Interviewer: The target is the (S)-ureidoglycine aminohydrolase cupin domain-containing protein from Mycobacteriales.

Target sequence: MTTSTSTSTAVISDARAIELEDWGPLPEATAEPMATAGKKLWTGDGVLEVGLWKCAPGPSRWVFETNESITVLEGRMTVSEEGGQTYDINAGDSAVFAKGWTGTWDIHETILKVYTVF

Starting antibody Fv, numbered sequentially along each chain: VH: EVQLVESGGGLVQPGGSLRLSCAASGFEIANSWIHWVRQAPGKGLEWVARIVQAIDDTNYADSVKGRFTISADTSKNTAYLQMNSLRAEDTAVYYCARVRSQGGHPGIEYWGQGTLVTVSS VL: DIQMTQSPSSLSASVGDRVTITCRASQDVYRNFAWYQQKPGKAPKLLIYSYDSLESGVPSRFSGSGSGTDFTLTISSLQPEDFATYYCQQDSVYTATFGQGTKVEIK

Folding the sequences together gives this model.
Amino acid sequence: MTTSTSTSTAVISDARAIELEDWGPLPEATAEPMATAGKKLWTGDGVLEVGLWKCAPGPSRWVFETNESITVLEGRMTVSEEGGQTYDINAGDSAVFAKGWTGTWDIHETILKVYTVF
Amino acid sequence: EVQLVESGGGLVQPGGSLRLSCAASGFEIANSWIHWVRQAPGKGLEWVARIVQAIDDTNYADSVKGRFTISADTSKNTAYLQMNSLRAEDTAVYYCARVRSQGGHPGIEYWGQGTLVTVSS
Amino acid sequence: DIQMTQSPSSLSASVGDRVTITCRASQDVYRNFAWYQQKPGKAPKLLIYSYDSLESGVPSRFSGSGSGTDFTLTISSLQPEDFATYYCQQDSVYTATFGQGTKVEIK
């Protein structure tokens, strides 16, 4: 019996158990290679995407060309906006990085996040 | 709308120099990955160089390392390709291009119209 | 150096045909892979990014598949406007590399 699939609804159940695709080293890494994995769960028109992303510890530098909302399921990191504030982001926290956001992510414990690009 | 307009192509002798410009509109190059890609007449696409201005990061194809320099002037929203020690095999249409960024390598989303560089004696 | 080998280098097809083009990377490129279409005298146009994601405005008859080192572009029912040259590309952290191209011609 196949499980029910939605053509317009995506539900992320038991995210920690979802098998992720190896997405290779993080391009944004600034020191040692940082392994990533992920899975696209829903895509819409243009940049619209929802998925899961896992990333190993290390520093990285980001320039966002789209908006991205995240909810961290596992791990923790510190994000620092260029010329602005620094935030600690832990499991259970959500953050929004607006188009044009520039700064650093310093992942301290492997991150697992749900992301939405819009 | 996003636009990229190349200029500065022309005829140059081997060993000469030329500077290409890529004027951007509809986005800020300070927040983007910018590439130069070239295509010799009747041939395929060849990536040349990339700049990520926000972190002052540049990369070059082996075929142009040491001869070409990619740069940007954010106050003019313009990227440049300085080409020195030009060779006949550098003859090509040169495209400026913007990569869709973040969370992966989304490919080259926007291309300019290209500018022709001809290197011959 | 990552080499991208496209196959075939050219093909002839009729409107309505199913067309497949393959590309092999010399090493794992993960999902850092794209397909482009180019018509004579025009700049390339992005079709597929992240090996299987359809670019906005690209008809659904185009699809991408594969992962790692082996990738396929499929046109399910060739249309007159699809006669063009197609390129694959890897886009690693440090470099990018294009395949040599596949010309799709009218039979």

Designer: Every structure and change in binding here is computed, not measured.

Interviewer: Is predicted binding preserved in the light-chain Y30G variant?

Designer: No, it's greatly reduced. This CDR-L1 tyrosine lies against target D22, W23, G24 and P25, while glycine makes no lasting contact. The pose shifts, and light-chain Y51 loses target E21, suggesting that the ring helps seat the light chain. The starting design remains the current lead.

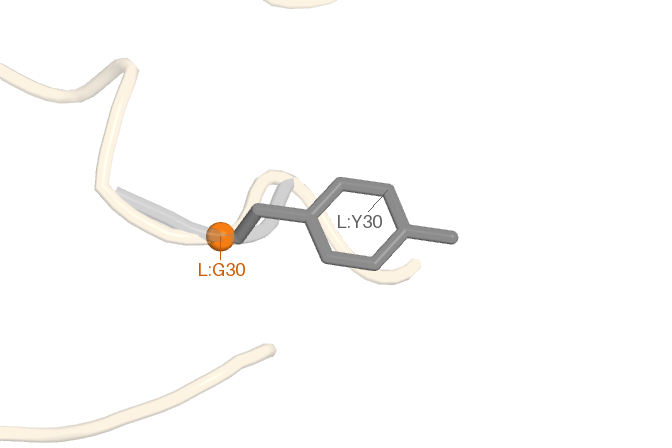
Light-chain Y30G, with the old binder overlaid on the new pose, old side chain gray and new orange; target residues, blue in other close-ups, are too distant to be drawn. Dashes in these pictures mark polar contacts in a single prediction; the text follows the consensus of the predictions, so the two can differ.

Interviewer: Do heavy-chain N31F, I55L and Q102K, with light-chain Y51A, reduce the hold on the target?

Designer: Yes, the predicted hold is much weaker. The original residues, spread over all three heavy-chain loops and CDR-L2, meet target V63, R61, the stretch around T66, and E21, respectively. The variant cannot be placed reliably, and no single substitution can be blamed.

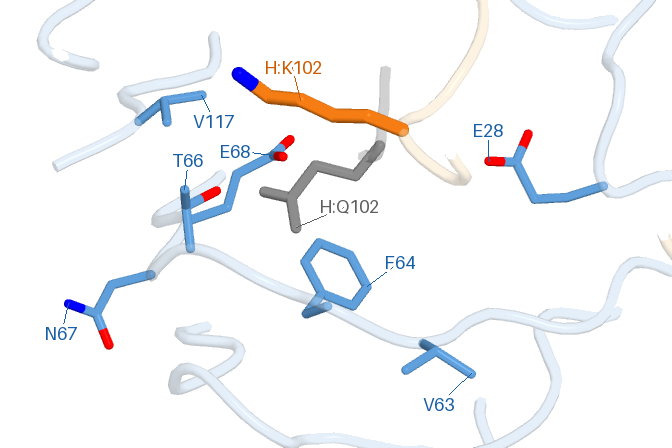
Heavy-chain Q102K with target F64, T66 and E68.

Interviewer: Indicate whether heavy-chain S32D raises, lowers or preserves binding.

Designer: It lowers predicted binding. The CDR-H1 serine hydrogen-bonds to target E65, whereas aspartate puts a negative charge beside that glutamate. Heavy-chain S101 also loses its bond to it. Repulsion is a likely contributor.

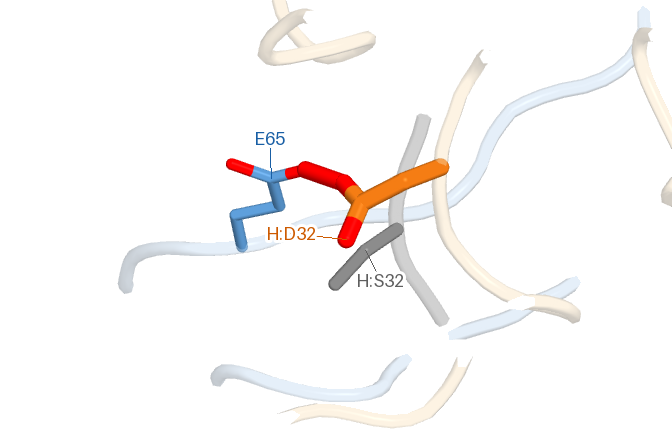
Heavy-chain S32D with target E65.

Interviewer: Is binding preserved with light-chain R31L?

Designer: No, it's predicted to fall sharply. The CDR-L1 arginine rests against target W23, and its long, flat-ended side chain generally suits an aromatic ring. The leucine variant has no reliable pose, so its contacts can't explain the loss.

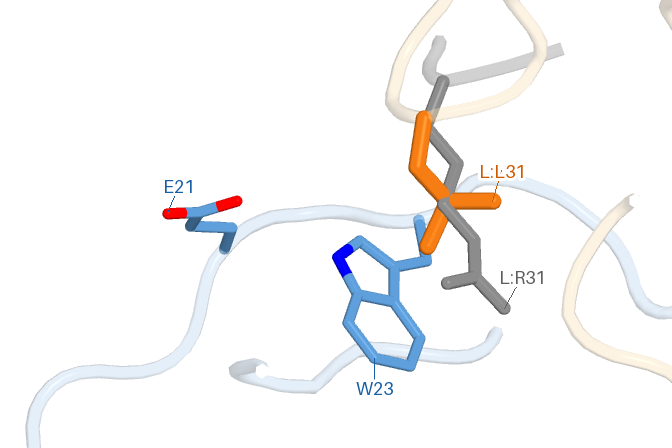
Light-chain R31L with target E21 and W23.

Interviewer: Does light-chain Y51M loosen the binder's hold?

Designer: Yes, the modelled hold is reduced. This CDR-L2 tyrosine both leans on target E21 and hydrogen-bonds to it. Methionine, lacking ring and hydroxyl, finds no stable partner. The binder shifts, and new bonds from heavy-chain N31 to target R61 and E82 apparently don't compensate.

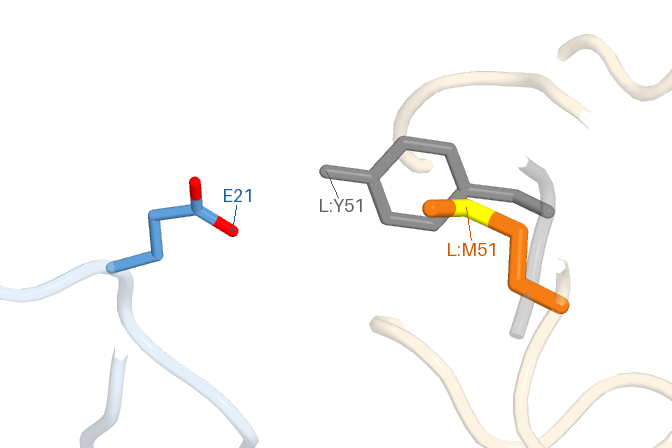
Light-chain Y51M with target E21.

Interviewer: Does heavy-chain S101K raise, lower or preserve binding?

Designer: It roughly preserves predicted binding. This CDR-H3 position trades a hydrogen bond to target E65 for contact with target P27, perhaps an even exchange. Despite the acidic neighborhood, lysine forms no salt bridge. The current lead keeps serine.

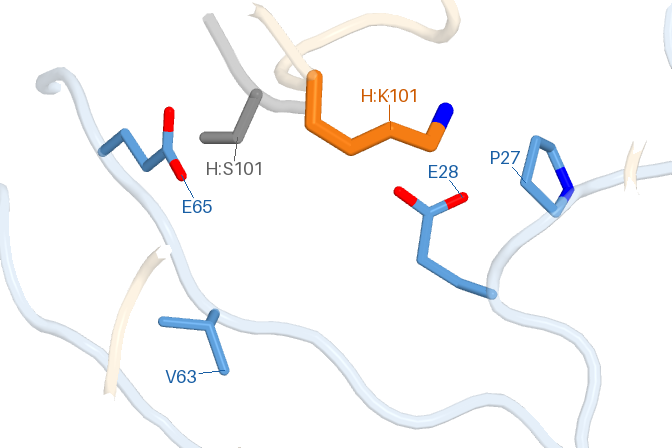
Heavy-chain S101K with target P27, E28, V63 and E65.

Interviewer: Is binding preserved with heavy-chain I55L and R100P plus light-chain R31K and S56F?

Designer: No, predicted binding is far weaker. Beforehand, heavy-chain I55 meets target R61 and light-chain R31 meets target W23. Heavy-chain R100 in CDR-H3 has no consistent partner, and light-chain S56 in CDR-L2 only grazes target G46. The new pose is uncertain, and the four effects can't be separated.

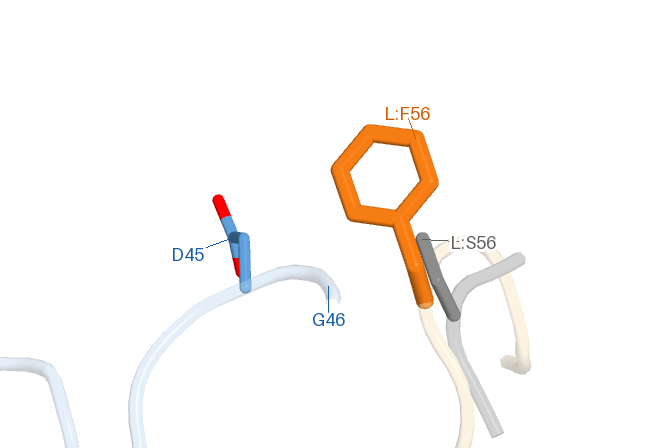
Light-chain S56F with target D45 and G46.

Interviewer: Does light-chain Y51A alone reduce the hold?

Designer: Yes, the computed hold is reduced. Alanine gives up the bond and packing with target E21, and the shifted pose brings light-chain R31 near target K40, both positive. With methionine also falling short, the tyrosine's ring, hydroxyl or both seem to matter.

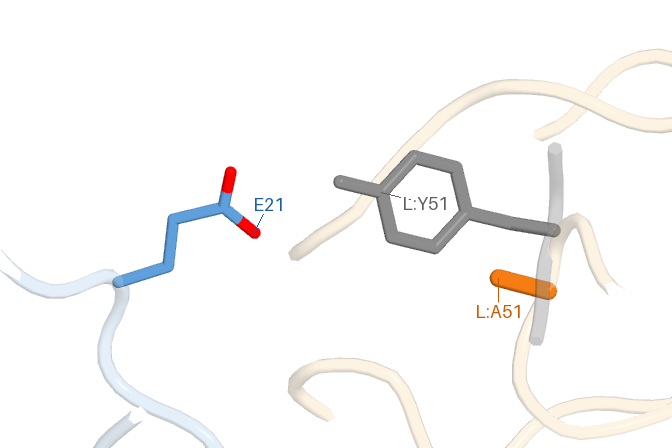
Light-chain Y51A with target E21.

Interviewer: Indicate whether heavy-chain N31I raises, lowers or preserves binding.

Designer: It raises predicted binding, and this variant becomes the current lead. In CDR-H1, isoleucine keeps asparagine's contact with target V63 and adds target G100. A branched hydrocarbon plausibly fits that nonpolar patch better. The gain comes even though heavy-chain Q102 loses its bond to target E68, and light-chain D52 its salt bridge to target K40.

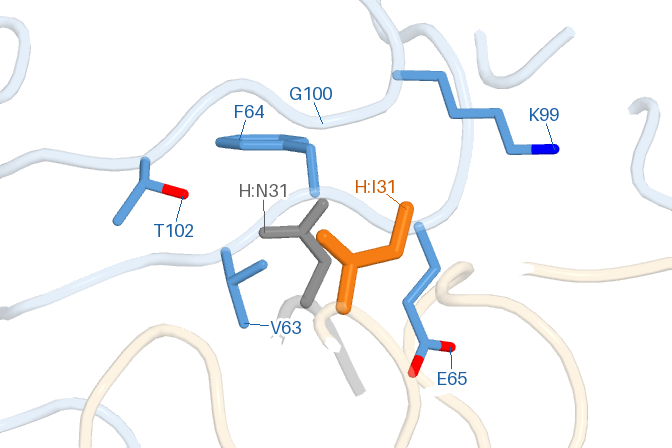
Heavy-chain N31I with target V63, K99 and G100.

Interviewer: Is binding preserved if that lead takes heavy-chain I31V?

Designer: No, it's predicted to drop. Valine, one carbon smaller, still meets target V63 but misses G100. The pose moves, and heavy-chain Q102 gains bonds to target T66 and E68 without making up the difference. Isoleucine's extra nonpolar reach appears useful, and it stays.

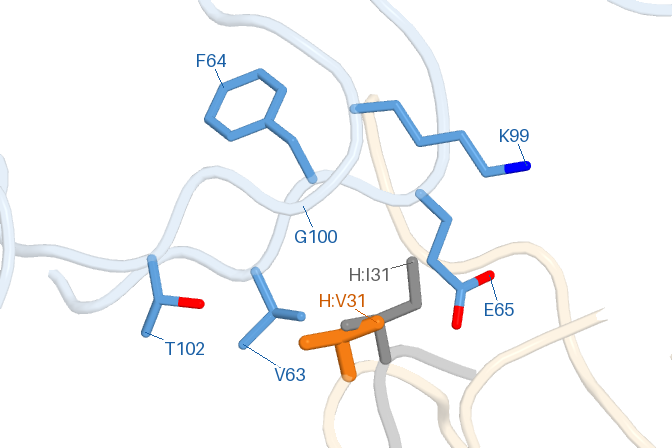
Heavy-chain I31V with target V63, K99 and G100.

Interviewer: Do heavy-chain I31V, S101Y and G103L, with light-chain Y30F, weaken the hold?

Designer: Yes, the predicted hold is reduced, and the pose shifts. In CDR-H3, where the old residues contributed little contact, heavy-chain Y101 reaches target P27 and heavy-chain L103 reaches target E68, Y115 and V117. Light-chain F30 keeps the tyrosine's partners. Heavy-chain V31 again misses target G100 and is unfavorable alone, so the other substitutions' effects remain unresolved.

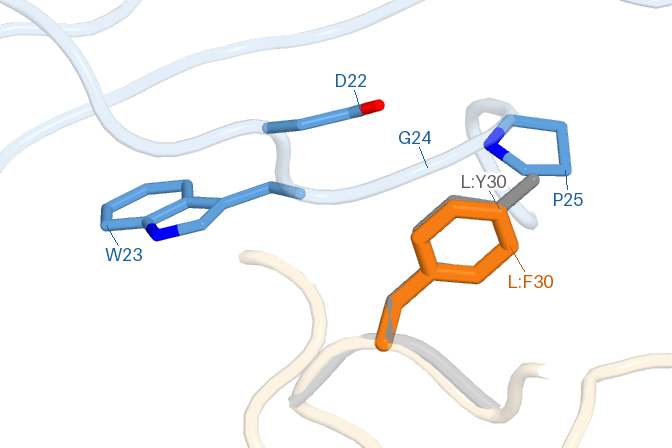
Light-chain Y30F with target D22, W23, G24 and P25.

Interviewer: Does heavy-chain S32L raise, lower or preserve binding?

Designer: It lowers predicted binding greatly. Serine in the current lead and leucine in the variant both just brush target E65, so direct contacts don't explain it. The pose shifts, and since aspartate also does worse, this CDR-H1 position may need a small side chain.

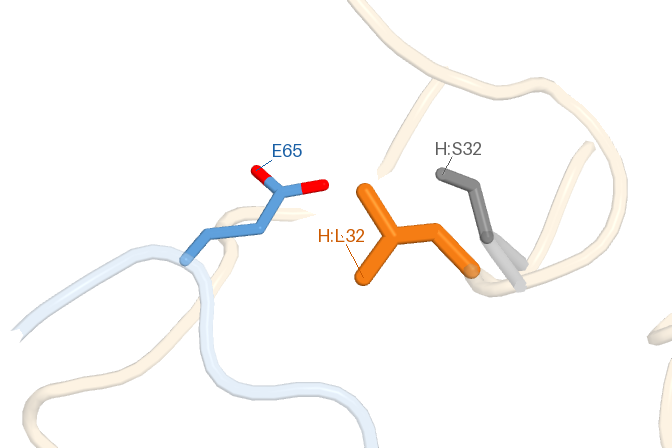
Heavy-chain S32L with target E65, the old binder overlaid on the new pose.

Interviewer: Is binding preserved in the heavy-chain Q102Y variant?

Designer: Preserved and improved in the prediction, making this the current lead. The CDR-H3 glutamine sits against target F64. Tyrosine instead contacts target E49, Y115 and V117, hydrogen-bonding to the first two. A broad ring with a polar tip probably suits this mixed surface. Heavy-chain I31 also picks up target E65.

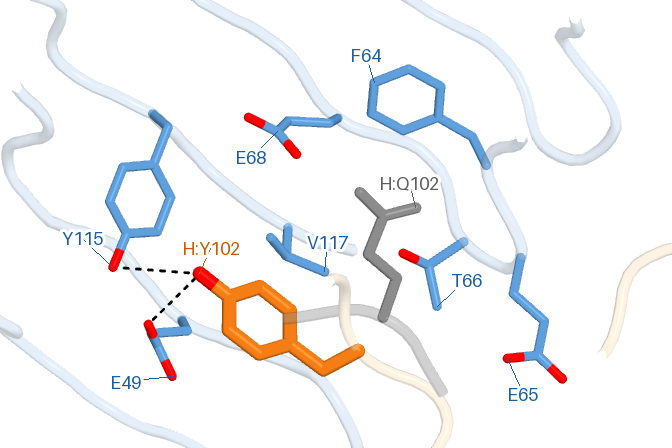
Heavy-chain Q102Y with target E49, F64, Y115 and V117.

Interviewer: Does light-chain R31A reduce the hold?

Designer: Yes, the expected hold is far weaker. Arginine lies against target W23, despite the like charge of target K40 nearby, while alanine only skims target E21 and W23. Farther off, heavy-chain Y102 loses its hydrogen bonds and heavy-chain H105 leaves target P27. Any relief from repulsion seems outweighed.

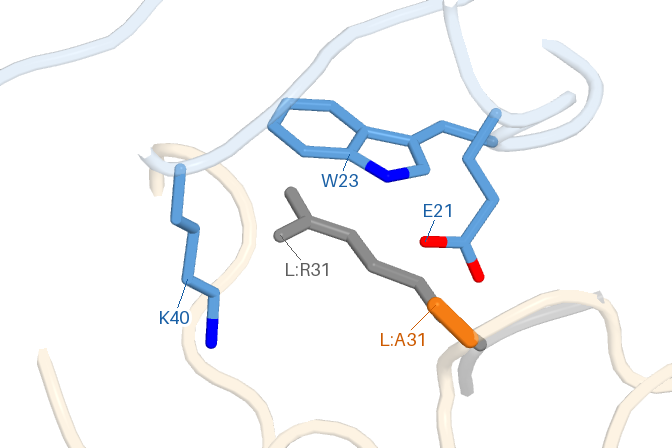
Light-chain R31A with target E21, W23 and K40.

Interviewer: Indicate whether light-chain R31T raises, lowers or preserves binding.

Designer: It lowers predicted binding. Threonine retains contact with target W23, but the binder moves and heavy-chain Y102 loses target E49. Leucine, alanine and threonine all fall short, which suggests arginine's length and shape help position the binder. Arginine stays.

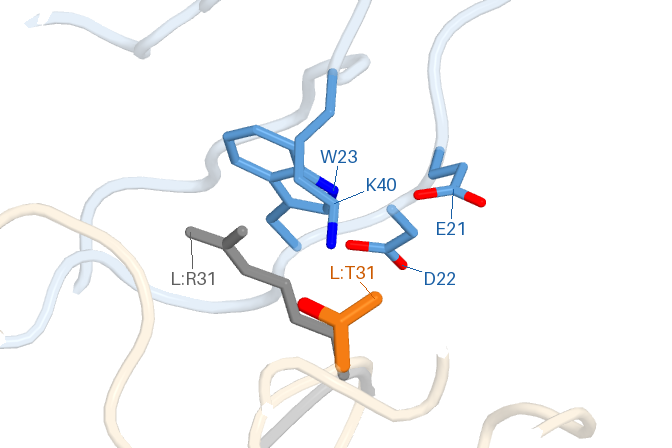
Light-chain R31T with target E21, D22, W23 and K40.

Interviewer: Is binding preserved with heavy-chain I55L, G103A, G104W and P106Y together?

Designer: It's predicted to improve, and all four enter the current lead. The three CDR-H3 positions previously had no lasting target contact. Now heavy-chain W104 nestles against target W23, W53, W62, K113 and Y115, heavy-chain Y106 meets target P27, and heavy-chain A103 grazes target E49, Y115 and V117. In CDR-H2, heavy-chain L55 keeps target R61 and V63 and adds a backbone hydrogen bond to that arginine.

Meanwhile, heavy-chain S101 bonds to target E65, and heavy-chain Y102 loses its hydrogen bonds but gains target V47. Filling an aromatic site with tryptophan is an appealing explanation, though no variant isolates it.

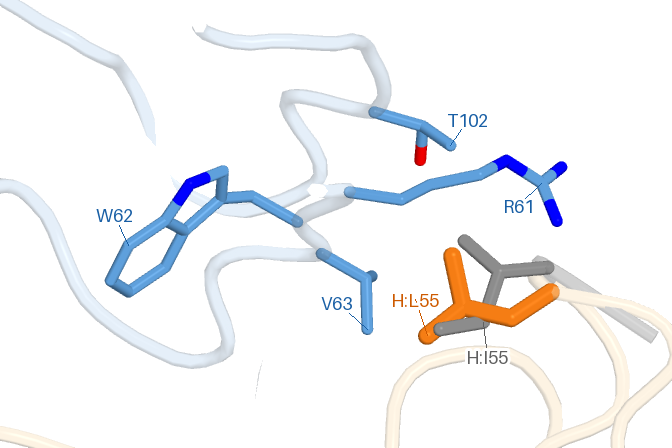
Heavy-chain I55L with target R61, W62, V63 and T102.

Interviewer: Does light-chain S53D reduce the hold?

Designer: No, the predicted hold is essentially unaffected. In CDR-L2, serine's hydrogen bond to target K40 becomes a salt bridge. The cost of pulling charges away from water may cancel the added attraction. The current lead keeps serine.

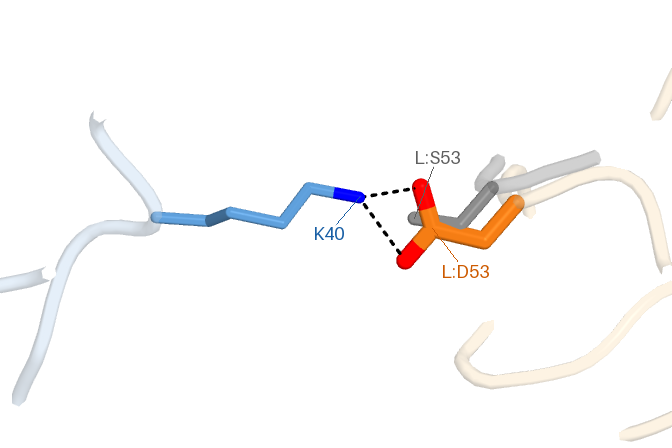
Light-chain S53D with target K40.

Interviewer: Which design is best overall?

Designer: The one carrying heavy-chain N31I, I55L, Q102Y, G103A, G104W and P106Y, with the light chain unchanged. Its predicted binding is far better than the starting design's, and its interface is modelled with confidence.

Final sequence: VH: EVQLVESGGGLVQPGGSLRLSCAASGFEIAISWIHWVRQAPGKGLEWVARIVQALDDTNYADSVKGRFTISADTSKNTAYLQMNSLRAEDTAVYYCARVRSYAWHYGIEYWGQGTLVTVSS VL: DIQMTQSPSSLSASVGDRVTITCRASQDVYRNFAWYQQKPGKAPKLLIYSYDSLESGVPSRFSGSGSGTDFTLTISSLQPEDFATYYCQQDSVYTATFGQGTKVEIK

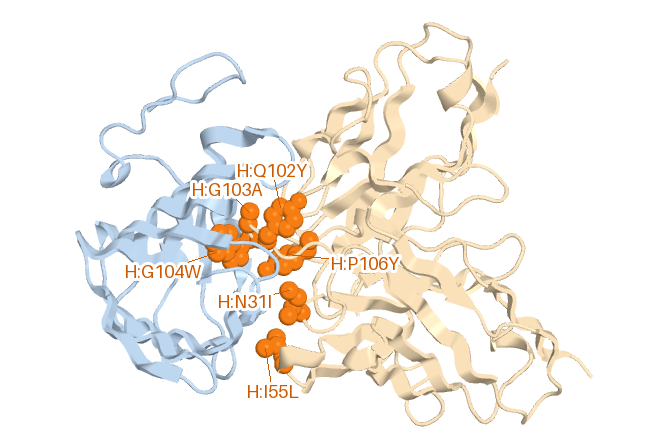
The whole final complex, target pale blue and binder pale orange, with side chains that differ from the start as orange spheres.

Interviewer: What does this target want from a binder?

Designer: On the light chain, the predictions favor an aromatic ring at 30 along target D22 to P25, arginine at 31 against target W23, and tyrosine at 51 on target E21. Either serine or aspartate at light-chain 53 serves target K40.

On the heavy chain, they favor isoleucine at 31 spanning target V63 and G100, a small serine at 32, and tyrosine at 102 near target V117. They also favor, as a group, heavy-chain L55 by target R61, A103 in CDR-H3, and its loop neighbors W104 in the target's aromatic cluster and Y106 on target P27. Heavy-chain 101 accepts serine or, in the starting design, lysine.

They argue against stripping the rings from light-chain 30 and 51, replacing light-chain R31, shortening heavy-chain I31, or putting an acidic or bulky residue at heavy-chain 32 beside target E65. Extra hydrogen bonds or a salt bridge don't guarantee better predicted binding: the gains come with broader heavy-chain packing while light-chain Y30, R31 and Y51 stay in place.